# Mutations in a minibinder against a sigma-54 modulation protein

A glutamate, met in the starting model by tyrosine, leucine and arginine side chains of the binder, stood out on the helical binding site of the target, a sigma-54 modulation protein from Bacillota. All structures and binding effects here were computed, and only experiments could confirm them.

Target sequence: MKINLEGVKGIFSEEQIKILKDTFKQLEKEYENIHFSEINISAVKNSLYTELKILIPTKKILLKNKTESSNFDFLVQHSYNKIKKQIKRYQSYL

Starting 80-residue minibinder: MSLVDRLEPLSPSVAREARRARRAGRPPSPRLRASFAQLNSLYNEVLAQGRRLSGRERRRARRVARRARRAIVLYFASQA

From the binder's second helix, Tyr43 and Leu47 lay against that glutamate, target Glu15, while Phe36 and Asn40 met target Asp73. The third helix formed a salt bridge to the same glutamate through Arg69 and laid Val73, Phe76 and Ala77 across the site. Each variant was made from, and compared with, the best design so far, called the working design.

1. F76W with A80S ranked far lower than the starting design. Binder Phe76, in the third helix, had nestled among target Ile19, Asp73, Val76 and Gln77, whereas the terminal Ala80 only grazed the target. The variant could not be placed reliably. An indole may have been too large for the phenyl ring's space, although the two mutations were not separated.

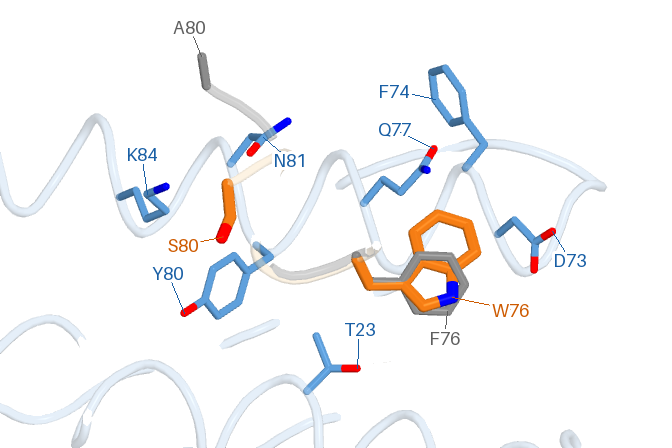
F76W and A80S overlaid on the earlier pose, with old side chains in gray, new ones in orange and target residues, including Asp73, Gln77 and Asn81, in blue. Dashes in these pictures mark polar contacts in a single prediction; the text follows the consensus of the predictions, so the two can differ.

2. I72R with A77I was predicted to impair binding severely, leaving no dependable model of the complex. In the binder's third helix, Ile72 had lacked a steady partner and Ala77 had rested against target Gln26 and Tyr80. Either the added charge or a branched side chain in alanine's small space could have been responsible.

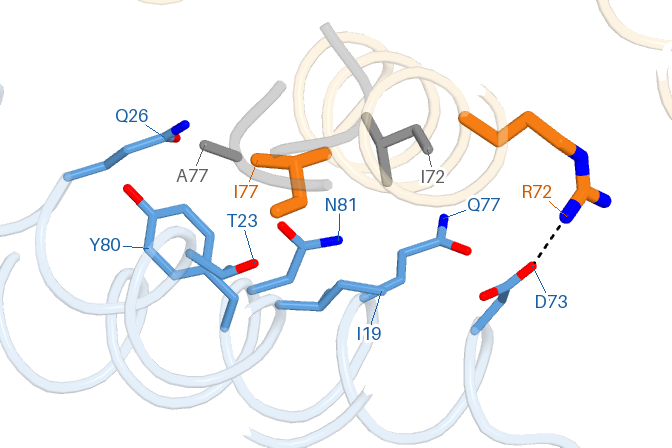
I72R and A77I with target residues including Ile19, Gln26 and Tyr80.

3. With Y43H, computed binding went up sharply. The smaller histidine kept the second helix's hydrogen bond to target Glu15 without the tyrosine's packing, and binder Val73 gained contact with target Ile19. The helices may have settled differently, but these small changes did not readily explain so large a gain. This variant became the working design.

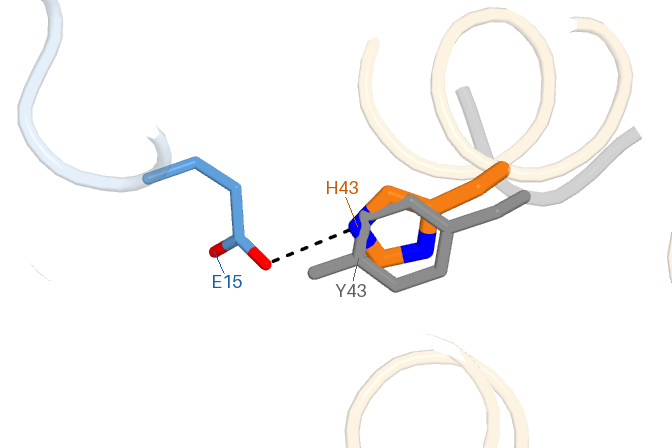
Y43H beside target Glu15.

4. A80L ranked worse. At the binder's C-terminus, leucine packed against target Asn81, which alanine had only brushed. Binder His43 and Arg69 gained packing with target Glu15, while binder Val73 lost contact with target Gln26. A hydrophobic group against a polar amide may have offered too little to offset that loss.

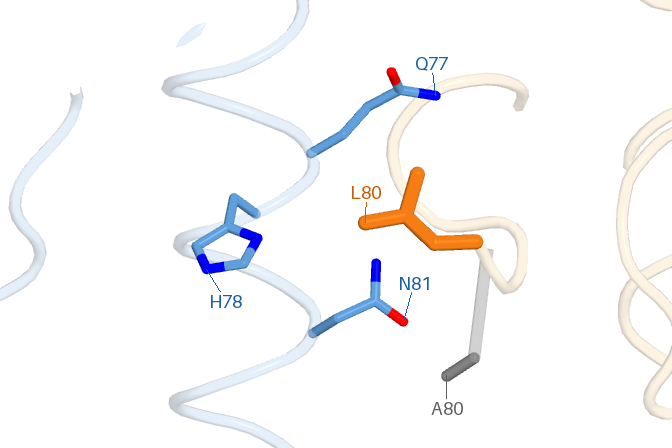
A80L near target Gln77, His78 and Asn81, with the old binder overlaid on the new pose.

5. Q79N left computed binding about the same. In the binder's tail, Gln79 had leaned on target Gln77, whereas the shorter asparagine lay against target Asn81 and formed a backbone hydrogen bond with it. One polar contact apparently substituted for another, and Gln79 was retained.

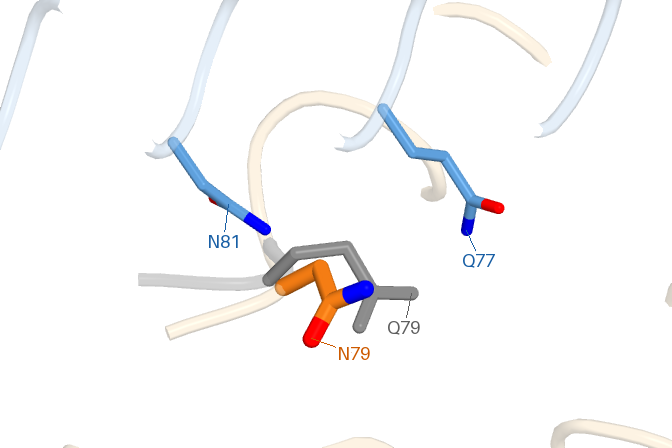
Q79N with target Gln77 and Asn81.

6. I72Y was predicted to diminish binding greatly. In the working design, Ile72 made a hydrophobic contact with target Ile19, but with tyrosine no reliable binding arrangement emerged. The long ring and its polar hydroxyl probably fitted poorly where two aliphatic side chains had met.

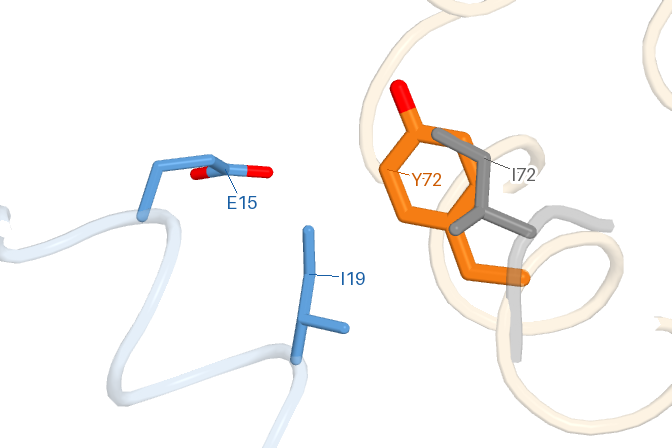
I72Y overlaid on the earlier pose, near target Glu15 and Ile19.

7. R22K with H43Y ranked far worse. In the binder's first helix, Lys22 preserved arginine's salt bridge to target Glu30 and added packing there. The restored Tyr43 still hydrogen-bonded to target Glu15, but binder Val73 lost contact with target Ile19. Because this reversed the change in variant 3, tyrosine was the likelier cause, though lysine could have contributed.

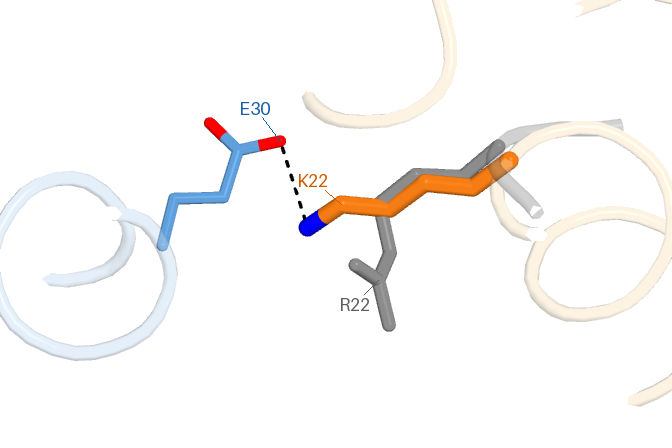
R22K beside target Glu30.

8. N40R with A80W was predicted to improve binding. In the binder's second helix, Arg40 replaced asparagine's hydrogen bond to target Asp73 with a salt bridge, a natural match for a carboxylate. At the terminus, Trp80 lay against target Gln77 and His78, where alanine had merely skimmed target Asn81. Binder His43 gained packing with target Glu15, while binder Val73 and Ala77 lost contact with target Ile19 and Gln26, respectively. This comparison could not divide the credit, and both mutations entered the working design.

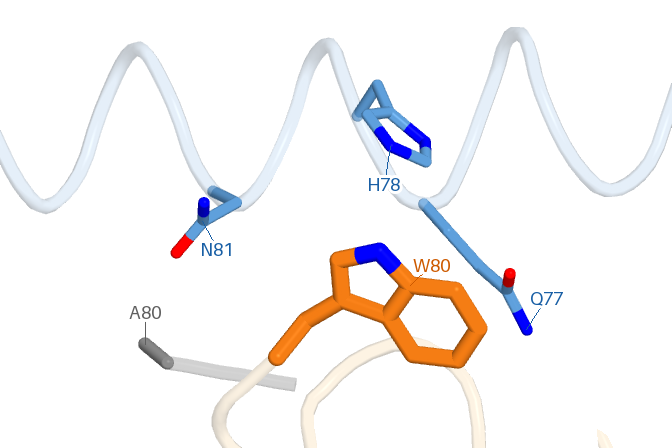
A80W near target Gln77, His78 and Asn81, with the old binder overlaid on the new pose.

9. With L47H and Y75Q, computed binding went down steeply, and the binder's placement became uncertain. Leu47 in its second helix had rested on target Glu15, and Tyr75 in its third on target Gln77. Both replacements were more polar and may have removed useful packing surface, but their effects were not separated.

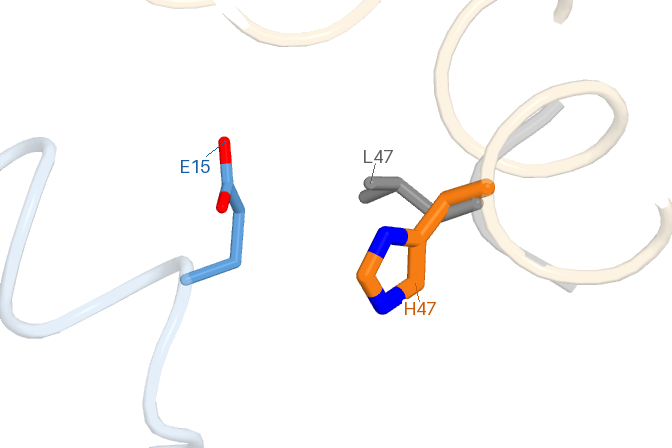
L47H overlaid on the earlier pose, beside target Glu15.

10. R40E with A77L ranked far lower and gave no trustworthy complex. Binder Arg40 had paired with target Asp73, which a glutamate would be expected to repel. Binder Ala77 had sat against target Tyr80, where leucine may have lacked room. Either mutation could have accounted for the loss.

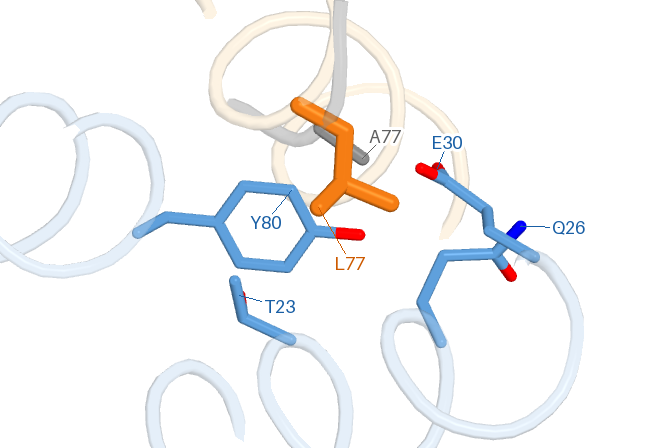
A77L overlaid on the earlier pose, among target Thr23, Gln26, Glu30 and Tyr80.

11. Y75N alone was predicted to impair binding severely. Binder Tyr75 had lain against target Gln77, and the asparagine variant could not be positioned with confidence. Together with variant 9, this suggested that a small amide could not replace the ring's broad surface.

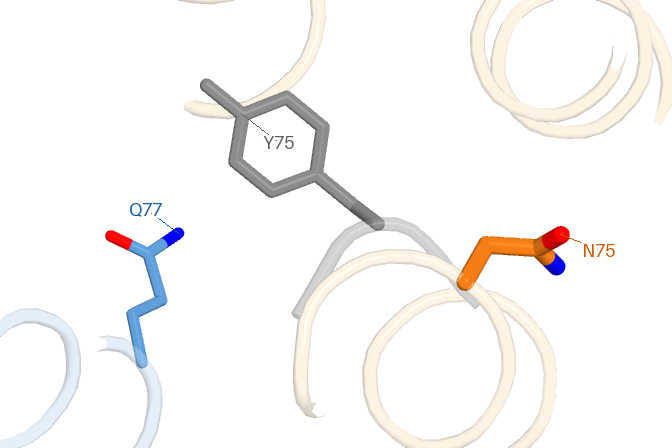
Y75N overlaid on the earlier pose, beside target Gln77.

12. M1D with H43Y ranked about level with the working design and was not adopted. The binder's first residue had no steady target contact in either form. Tyr43 kept the hydrogen bond to target Glu15 but not histidine's packing. Binder Phe76 gained contact with target Thr23, while binder Ile72 and Val73 lost target Ile19 and Gln26, respectively. Histidine's earlier advantage may have depended on the surrounding sequence, or M1D may have offset its loss; the contacts did not settle this.

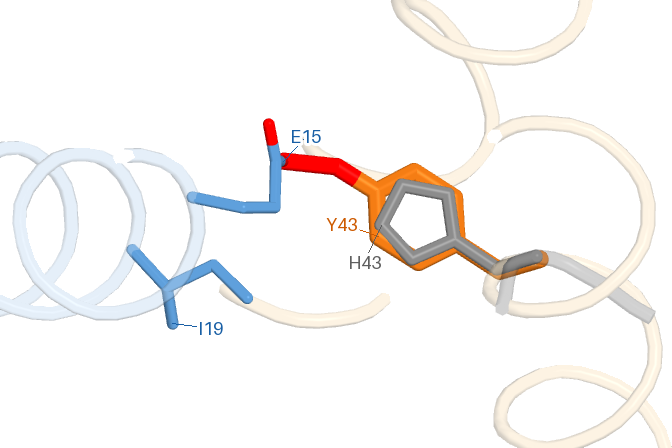
H43Y with target Glu15 and Ile19.

13. R69W with V73E sent computed binding far down, with no reliable complex remaining. Binder Arg69 had formed salt bridges to target Glu15 and Asp22 while lying along target Ile19 and the like-charged Lys18. Binder Val73 had touched target Asp22, Thr23 and Gln26. The pair removed a positive charge and added a negative one beside acidic target residues, a plausible reason for the decline.

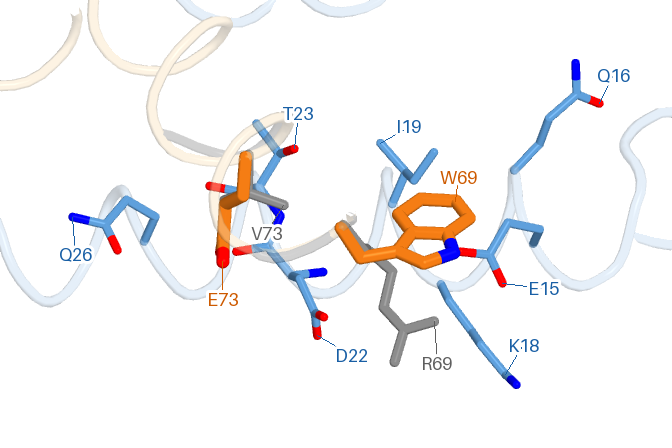
R69W and V73E overlaid on the earlier pose, with target residues including Glu15, Ile19, Asp22 and Gln26.

14. Q79R made little difference to predicted binding and was not carried forward. Binder Gln79 had by now only grazed target Lys84, and arginine found no steady partner, although binder Ala77 regained contact with target Gln26. As in variant 5, this tail side chain seemed to contribute little.

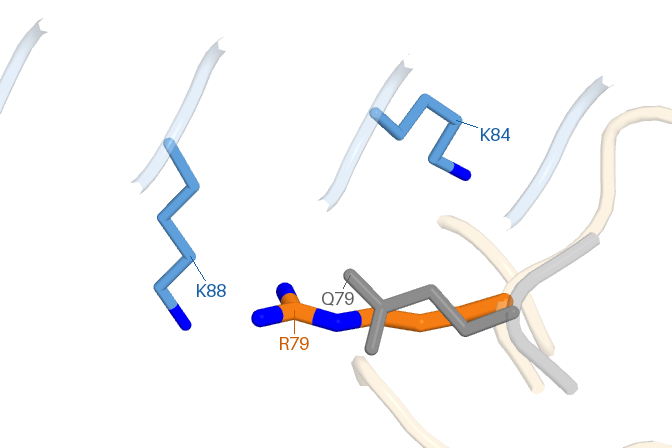
Q79R with target Lys84 and Lys88.

15. R69E with F76K ranked far worse, and no binding arrangement was modelled with confidence. Glutamate put a negative charge where binder Arg69 had bridged target Glu15 and Asp22. Lysine put a charged group where binder Phe76 had met the hydrophobic target residues Ile19 and Val76. Both were plausible mismatches, and neither was isolated.

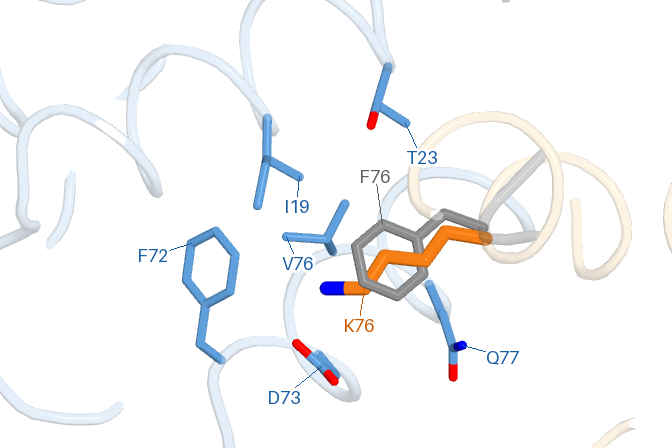
F76K overlaid on the earlier pose, with target residues including Ile19, Asp73, Val76 and Gln77.

16. R70Y was predicted to diminish binding sharply. From the binder's third helix, Arg70 had hydrogen-bonded to target Gln26 despite the nearby positive charge of target Lys29. Tyrosine removed that like-charge pairing, yet left the complex poorly defined. Arginine's flexible reach and hydrogen bonding may have outweighed any repulsion.

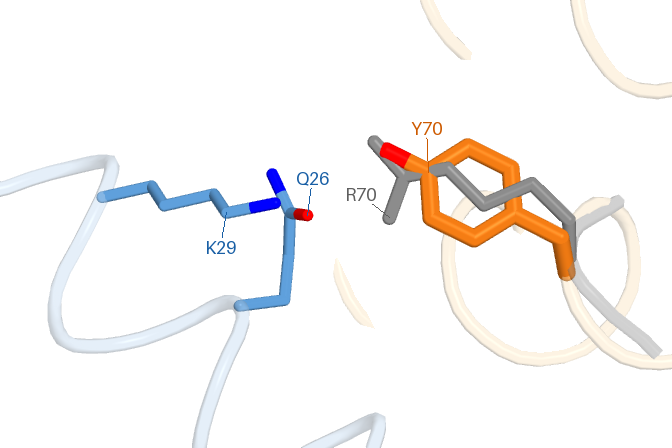
R70Y overlaid on the earlier pose, near target Gln26 and Lys29.

17. R69Y on its own ranked far lower, again without a dependable placement. A neutral ring could not reproduce the salt bridges from binder Arg69 to target Glu15 and Asp22. This single mutation supported the inference from variants 13 and 15 that the position called for a long, positively charged side chain.

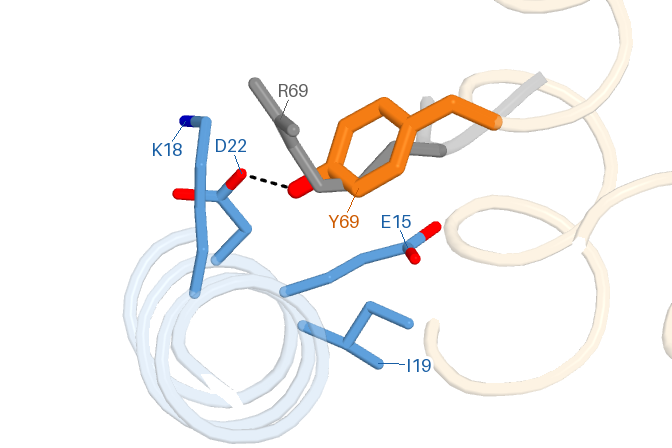
R69Y with target Glu15, Lys18, Ile19 and Asp22.

18. With W80S, computed binding was essentially unchanged, and Trp80 stayed in the working design. Serine gave up tryptophan's packing against target Gln77 and His78 and only brushed target Asn81, while binder Ala77 regained contact with target Gln26. The terminal ring thus appeared dispensable, pointing to N40R as the likelier source of the gain in variant 8.

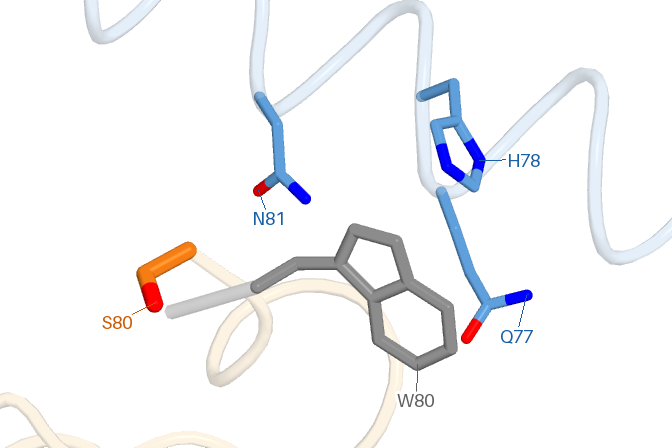
W80S with target Gln77, His78 and Asn81.

The best design overall was variant 8, which carried N40R, Y43H and A80W and ranked far higher than the starting design.

Final sequence: MSLVDRLEPLSPSVAREARRARRAGRPPSPRLRASFAQLRSLHNEVLAQGRRLSGRERRRARRVARRARRAIVLYFASQW

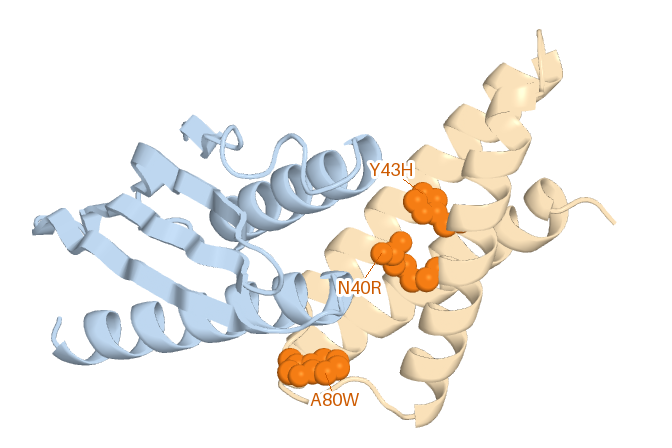
The whole final complex, with the target in pale blue, the binder in pale orange and the side chains that differ from the start as orange spheres.

The predictions favored a binder that answered the target's acidic residues with positive charges and hydrogen bonds. That meant arginine at binder position 69 for target Glu15 and Asp22, and probably arginine at position 40 for target Asp73. Histidine at binder position 43, facing target Glu15, was predicted to boost binding greatly, although its advantage over tyrosine did not appear in every background. Binder Arg70, reaching target Gln26, was strongly preferred to tyrosine.

Alongside these polar contacts, the predictions favored keeping the third helix's close packing: aliphatic Ile72 against target Ile19, aromatic Tyr75 against target Gln77, and Phe76 against target Ile19 and Val76. The case for binder Phe76, like that for the compact Val73 and Ala77 and the second helix's Leu47, rested only on paired mutations. Binder tail positions 79 and 80 were more permissive, although leucine at 80 ranked below alanine. The changes to avoid, by these predictions, were acidic side chains facing the target's carboxylates, aromatic replacements for Arg69 or Arg70, and bulkier or more polar residues on the binder's packed face.